# Mutating a minibinder against Bifidobacterium RecX

The target was Bifidobacterium RecX, possibly a single domain of it, from a family known for regulating the recombinase RecA. The site was a mostly helical surface, with two tyrosines and some small side chains set among many arginines, lysines and glutamates.

Target sequence: MSADASDGETAETAHSASSASRRRDKGQRMGRRPRRGGFGTNGRVSGADGPQDPTDEDACREAALTLLDYASRSSGALAERLGLKGYDAEVIDIVVGRLTELGLIDDEAYAASAVRYCIARQMGRSGTLRELSRKGVGRQIASRAVAEADGRGEFVESAYELGRKVAARTRGLDMRKRRQRLWGAGSRKGHDPDLIRQVADELFVEGADDVDGMD

Starting minibinder: MTRRERIIRETSAMIEAWNQFGPDEIKRDLAADPDDDDDDENSADAILIRAKSAEDAAEKLYALYERQ

In silico complex, binder last:
């Protein structure tokens, strides 16, 4: 029963009317025991989206597989979504752990892809670490993925590409303003300040000082 | 690396991200990382937020980057 709030104190479902199917013998849900007050609706409106039984491992696994069919996800992001659906943390840990053993979740591959994406957005090393954390990637995996990209020089490349894009969109401004724009963009994207200064020195040479003639 | 090669690489990475992470995640990521020039409806971010598909985004991004 989808949505409606049977509602006023709406309960939760996921496998119930439906999950008695072939594998679960018919009897599993047939005697659907009267739930002794187990299924009150409440703030989360559990009947609309959540499971009837937060400890139902099969339902949790099906929800996880559905989420993975839609898009790649880190184990942390998947666990968070399953928790928001109402599953118990212990059940989530079992399900996510099993899917990881089966290779359906691969946080290292996910992190590598996310790093490539961050670099395509001209993000810096610390900005990329921040983004991986937001995507639910564990600290050790994120640090390794970022260190690998750093060892390939990809964050230096990213900083120079940011500089080129700032240069393209600031034609006509004086060099002090162009440096200020790059500094702001570099800070927001989490670049090493010394690296941004180096990029600015190469791309936005201050006009020669009248007196000293330095460039 | 030539300017054209950089454009191709960047556009390819964005298409990969569209296909792998899905449009909702891409739009959320861009909303969390706005540029100073977000007012420009022809910016890369504006194109990605409005894109209807990865192919649509790629075509518009490629055209945008060629003009820069």
């Amino acid at each position: 029963m989808s949505a409606d709030a049977s509602d006023g104190e709406t309960a939760e479902t996921a496998h119930s009317a439906s999950s008695a199917s072939r594998r679960r013998d018919k009897g599993q849900r047939m005697g659907r025991r009267p739930r002794r007050g187990g299924f009150g609706t409440n703030g989360r409106v559990s009947g609309a989206d959540g499971p009837q039984d937060p400890t139902d491992e099969d339902a949790c696994r099906e929800a996880a597989l559905t989420l993975l069919d839609y898009a790649s996800r880190s184990s942390g992001a998947l666990a968070e979504r399953l928790g928001l659906k109402g599953y118990d943390a212990e059940v989530i840990d079992i399900v996510v752990g099993r899917l990881t053993e089966l290779g359906l979740i691969d946080d290292e591959a996910y992190a590598a892809s996310a790093v490539r994406y961050c670099i395509a957005r001209q993000m810096g090393r610390s900005g990329t670490l921040r983004e991986l954390s937001r995507k639910g990637v564990g600290r050790q995996i994120a640090s390794r993925a970022v260190a690998e990209a750093d060892g390939r020089g990809e964050f230096v490349e990213s900083a120079y590409e940011l500089g080129r894009k700032v240069a393209a969109r600031t034609r006509g401004l004086d060099m002090r303003k162009r440096r200020q724009r790059l500094w702001g963009a570099g800070s927001r994207k989490g670049h090493d300040p010394d690296l941004i200064r180096q990029v600015a020195d190469e791309l936005f040479v201050e006009g020669a000082d009248d007196v000293d003639g330095m460039d | 690396m030539t300017r054209r090669e950089r454009i191709i690489r960047e556009t390819s990475a964005m298409i990969e991200a569209w296909n792998q992470f899905g449009p909702d995640e891409i739009k959320r990521d861009l909303a969390a990382d706005p540029d100073d020039d977000d007012d420009d409806e022809n910016s890369a971010d504006a194109i990605l937020i409005r894109a209807k598909s990865a192919e649509d985004a790629a075509e518009k991004l490629y055209a945008l980057y060629e003009r820069q």

The binder had 68 residues, and every residue named here with a higher number belongs to the target. At the start, binder helix 1 lay across target Y117, helix 2 reached R134 and K135, and an acidic loop approached R169, R188 and K189.

All structures and outcomes here were computed, with each step judged by a score for the predicted interface rather than by an experiment.

## 1. L30M/D36E

This pair scored above the starting design and became the running best. L30, in helix 2, had grazed target R121, whereas the methionine made no lasting contact. In the loop, D36 had formed a salt bridge with R188, and the longer glutamate only brushed R181 and R188. These contacts did not explain the gain, and neither mutation was tested alone.

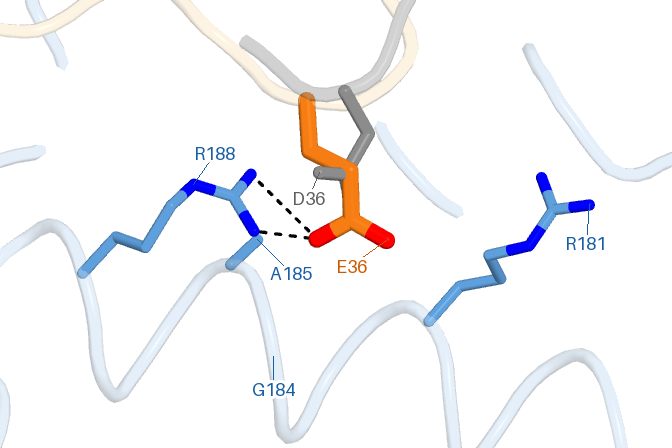
D36E beside target R181, G184, A185 and R188, with the old side chain in gray, the new one in orange and target residues in blue. Only one of the repeated predictions is pictured each time, with dashes for its possible hydrogen bonds; a bond that most other predictions lack is treated as absent in the text.

## 2. A17L/D37Y

Predicted binding was far weaker than for the running best, and the model could not place the binder with confidence. A17, in helix 1, had sat against target Y117, and loop residue D37 against R169. Leucine may have been too large for a spot that suited a methyl group, while tyrosine removed a negative charge beside an arginine. Either could have been responsible.

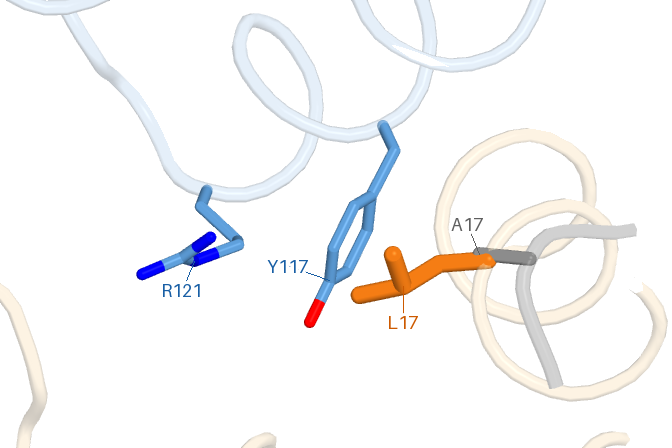
A17L laid onto the earlier design's pose, near target Y117 and R121.

## 3. M1K/P34F

The variant was inferior by the score. M1, at the N-terminus, had lightly touched target E157, and P34, in the loop, had done the same with R188. Neither replacement held a contact. Elsewhere, D29 gained a salt bridge to R121, but E25 came near the like-charged E131, D37 left R169, and the hydrogen bonds from E10 to Q122 and E16 to S113 disappeared. Those scattered changes could not be assigned to either mutation.

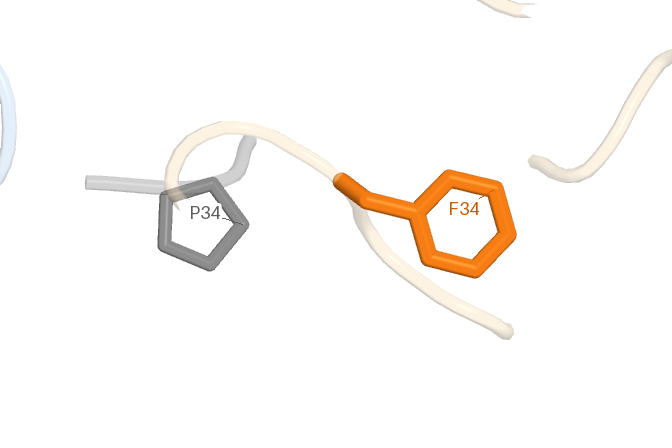
P34F, with no target residue close enough to be drawn.

## 4. D33E/E36Y

This combination scored far below the running best and gave no reliable binding mode. Both loop residues had made only glancing contacts, D33 with target R121, M123 and R188, and E36 with R181 and R188. Losing an acid beside two arginines may have mattered, but such light contacts hardly accounted for so large a drop.

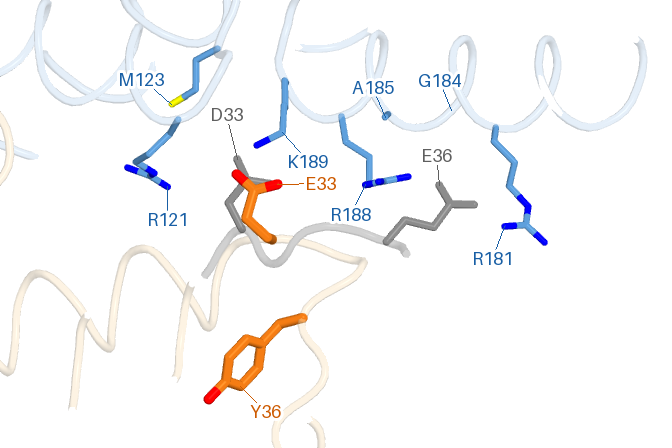
D33E/E36Y laid onto the earlier design's pose, among target R121, M123, R181, R188 and K189.

## 5. M14W/D29G

Predicted binding was much weaker, and the binder's position became uncertain. M14, in helix 1, had nestled against target Y117, A120 and R121, where a rigid indole might not have fitted. D29, in helix 2, had rested on Y117 and paired with K135, although it also lay near the acidic E131. Glycine removed that side chain and tends to destabilize helices, so both mutations were suspect.

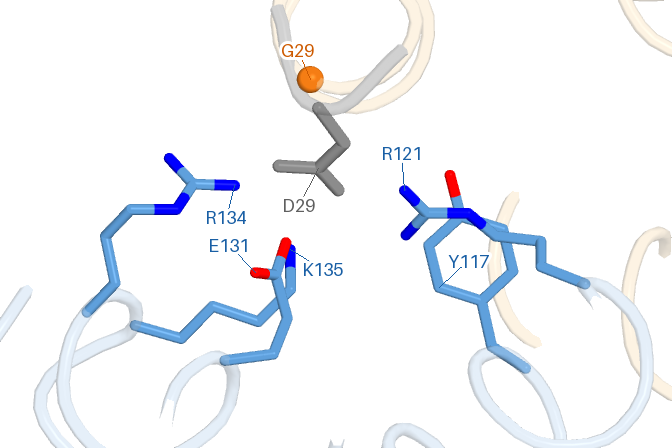
D29G laid onto the earlier design's pose, facing target Y117, R121, E131, R134 and K135.

## 6. D29G/D33G

The double glycine variant was also far inferior by the score, with no dependable placement. It gave up D29's contacts with target Y117 and K135, along with D33's light touch on R121, M123 and R188. Two large losses now shared D29G, which suggested that this side chain mattered, though the mutation was never isolated.

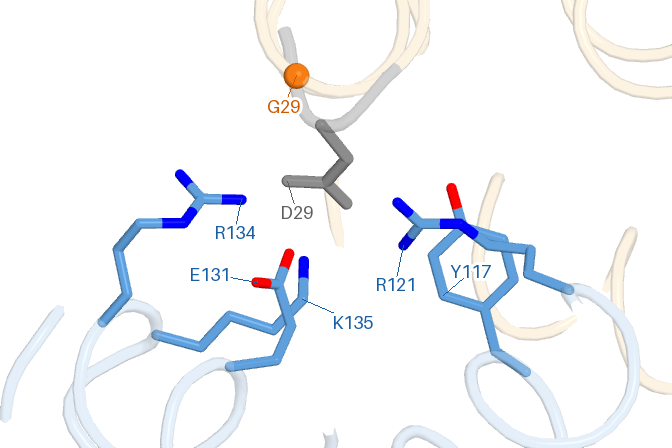
D29G laid onto the earlier design's pose, with target Y117, R121, E131, R134 and K135 around it.

## 7. M1K

On its own, M1K scored below the running best. The lysine might have been expected to pair with target E157, which the methionine had grazed, but it found no stable partner. Binder D35 gained a salt bridge to R169, so the contacts left the loss unexplained. M1K could therefore have accounted for the decline in step 3 without P34F.

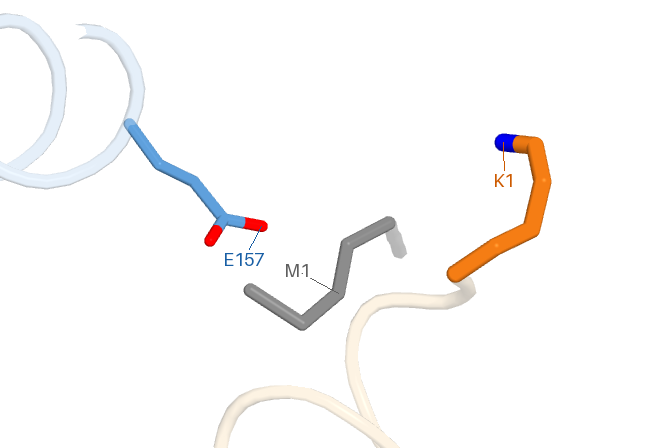
M1K near target E157.

## 8. A13Q

This single mutation made predicted binding far weaker and left the model unsure where the binder sat. A13 had lain against target R116, on the same face of helix 1 as M14 and A17. The likeliest reading was that the helix approached too closely here to accommodate a long polar side chain.

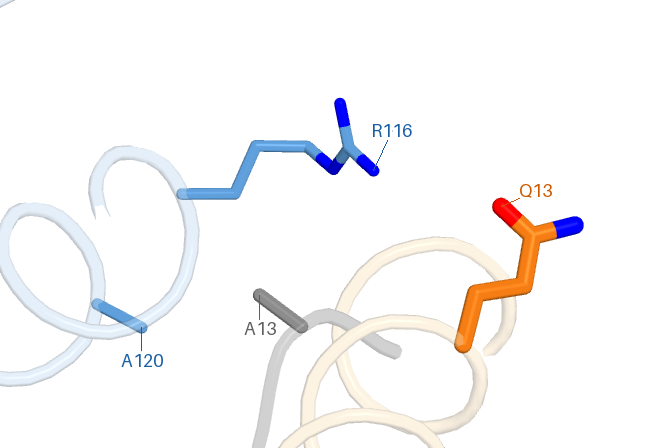
A13Q laid onto the earlier design's pose, next to target R116 and A120.

## 9. E10I/D29E

The pair was inferior to the running best by the score. In helix 1, E10 had touched target A120, hydrogen-bonded to Q122 and paired with K165, while lying near the like-charged E161. Isoleucine simply leaned on A120 and E161. E29 kept the aspartate's contacts and added salt bridges to R121 and R134, but the binder shifted and D37 came off R169. The extra ion pairs may have come at the expense of overall fit, though the two mutations could not be separated.

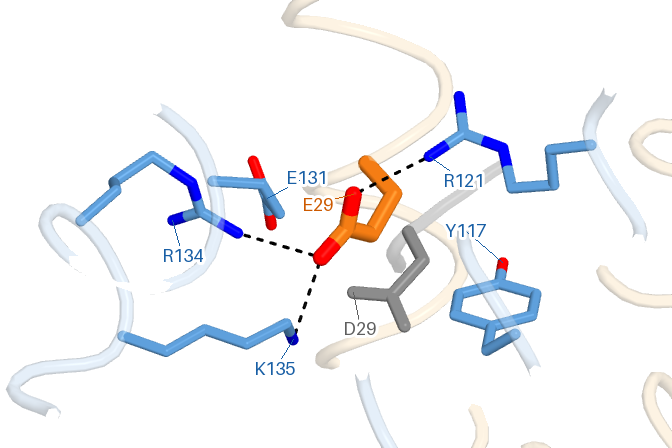
D29E among target Y117, R121, E131, R134 and K135.

## 10. D38V/Y65F

The score fell far below that of the running best, and no trustworthy pose emerged. D38, in the loop, had just reached target R169, and Y65, in helix 4, had just reached K165. The mutations removed a carboxylate and a hydroxyl near basic side chains, but these marginal contacts said little about why the effect was so large.

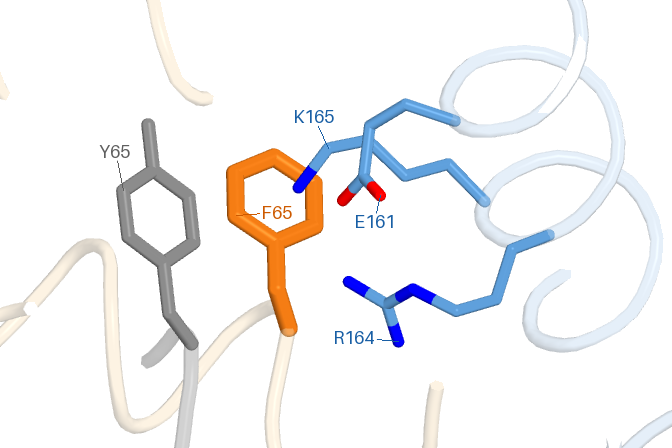
Y65F laid onto the earlier design's pose, near target E161, R164 and K165.

## 11. E10T

E10T was superior by the score and was carried forward. Threonine kept the contact with target A120, gave up the bonds to Q122 and K165, and no longer placed a negative charge beside E161. Relief of that repulsion may have outweighed the lost bonds. Isoleucine had also removed the charge in step 9, but it was larger and came with D29E, either of which could have masked a benefit.

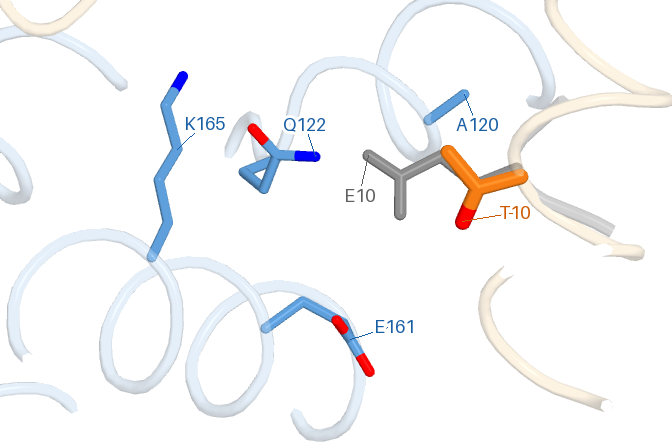
E10T with target A120, Q122, E161 and K165.

## 12. P23S/Q68R

Predicted binding was far weaker than for the new running best, and the binder had no well-defined placement. P23, early in helix 2, had skimmed target Y70, and the C-terminal Q68 had skimmed K165 and A168. Serine may have loosened the start of the helix, or arginine may have been repelled by the basic surface around K165.

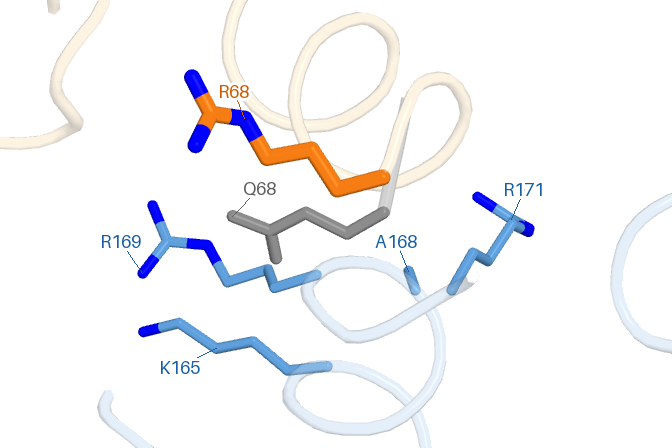
Q68R laid onto the earlier design's pose, near target K165, A168, R169 and R171.

## 13. R6H/A17M

This variant scored far lower, again without a credible pose. R6, in helix 1, had formed a salt bridge with target E161 while lying against the like-charged R164. Histidine, shorter and mostly neutral, was unlikely to preserve that bridge. Methionine added bulk where A17 met Y117, as leucine had in step 2. Both results fitted a tight space at position 17, though each involved a second mutation.

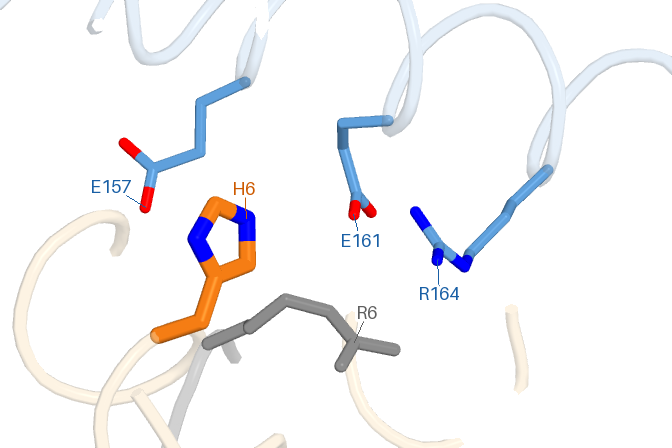
R6H laid onto the earlier design's pose, facing target E157, E161 and R164.

## 14. R9K/Q20M

Predicted binding was stronger, and these two helix 1 mutations joined the running best. R9 had paired with target E157, whereas lysine bridged both E154 and E157. M20 retained the backbone hydrogen bond to S72 and traded glutamine's hydrogen bond to S113 for packing against S72, Y110 and S113.

Elsewhere, E16 settled against S113 as F21 left it, R28 moved clear of the like-charged R81, and R121 gained a backbone hydrogen bond from D29 and a salt bridge with D33. Better charge pairing and added nonpolar contact were both plausible contributors.

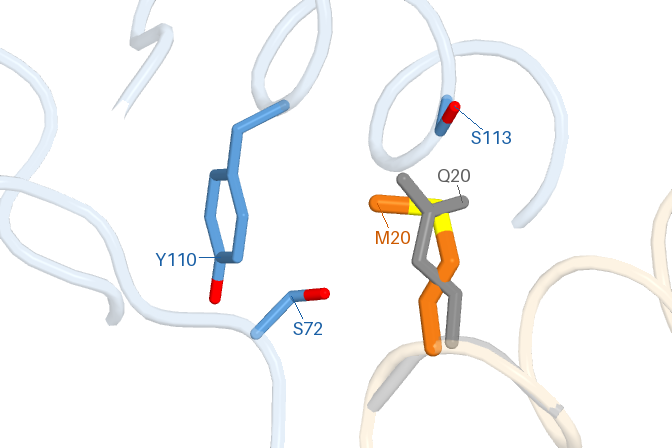
Q20M against target S72, Y110 and S113.

## 15. I26V

Despite removing only one carbon, I26V was far inferior by the score. Isoleucine, in helix 2, had only brushed target Y117, while valine packed against it in a shifted pose. D29 lost its salt bridge to K135 and exchanged its backbone hydrogen bond to R121 for packing and a salt bridge there. D33 lost R121, and E25 approached the like-charged E131. The isoleucine may have acted as a spacer that kept these acids aligned with their partners.

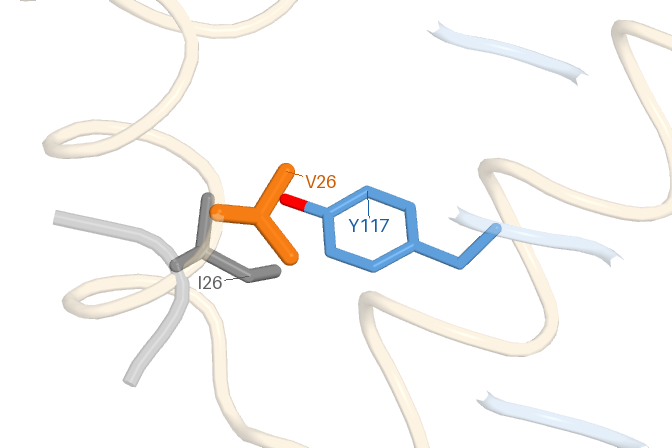
I26V beside target Y117.

## The final design

The best design came from step 14 and carried R9K/E10T/Q20M/L30M/D36E. It scored far above the start, with a confidently predicted interface.

Final sequence: MTRRERIIKTTSAMIEAWNMFGPDEIKRDMAADPDEDDDDENSADAILIRAKSAEDAAEKLYALYERQ

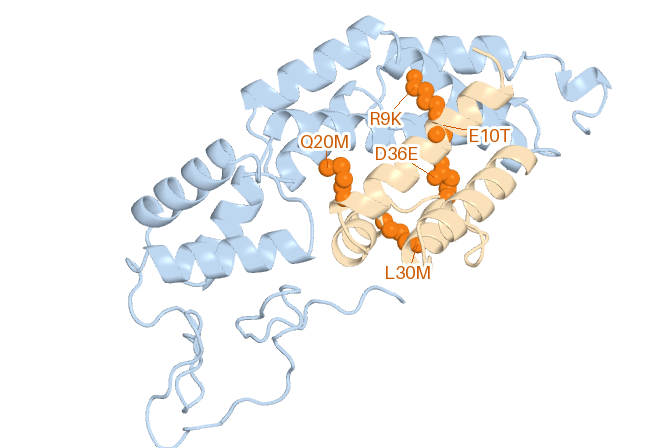
The whole final complex, with the target in pale blue, the binder in pale orange and side chains that differ from the start as orange spheres.

## What this target wanted from a binder

The predictions favored a close-fitting nonpolar face on helix 1. Binder M14, A17 and F21 gathered around target Y117, A13 met R116, and M20 covered S72, Y110 and S113. Alanine appeared best suited to positions 13 and 17, flexible methionine to 14 and 20, and a small neutral residue to 10.

Around that core, the favored design matched the target's charges. Basic residues at 6 and 9 met E161 and the E154/E157 pair, and E16 met R116. On helix 2, E25 and D29 faced R134 and K135, apparently helped by isoleucine at 26. The acids D33, D35, E36 and D45 paired with R121, K165, R188 and K189.

The predictions argued most directly against glutamine at 13, valine at 26, lysine at 1 and, relative to threonine, glutamate at 10. Evidence from paired mutations alone also cautioned against extra bulk at 14 or 17, glycine at 29 and stripping acids from the loop.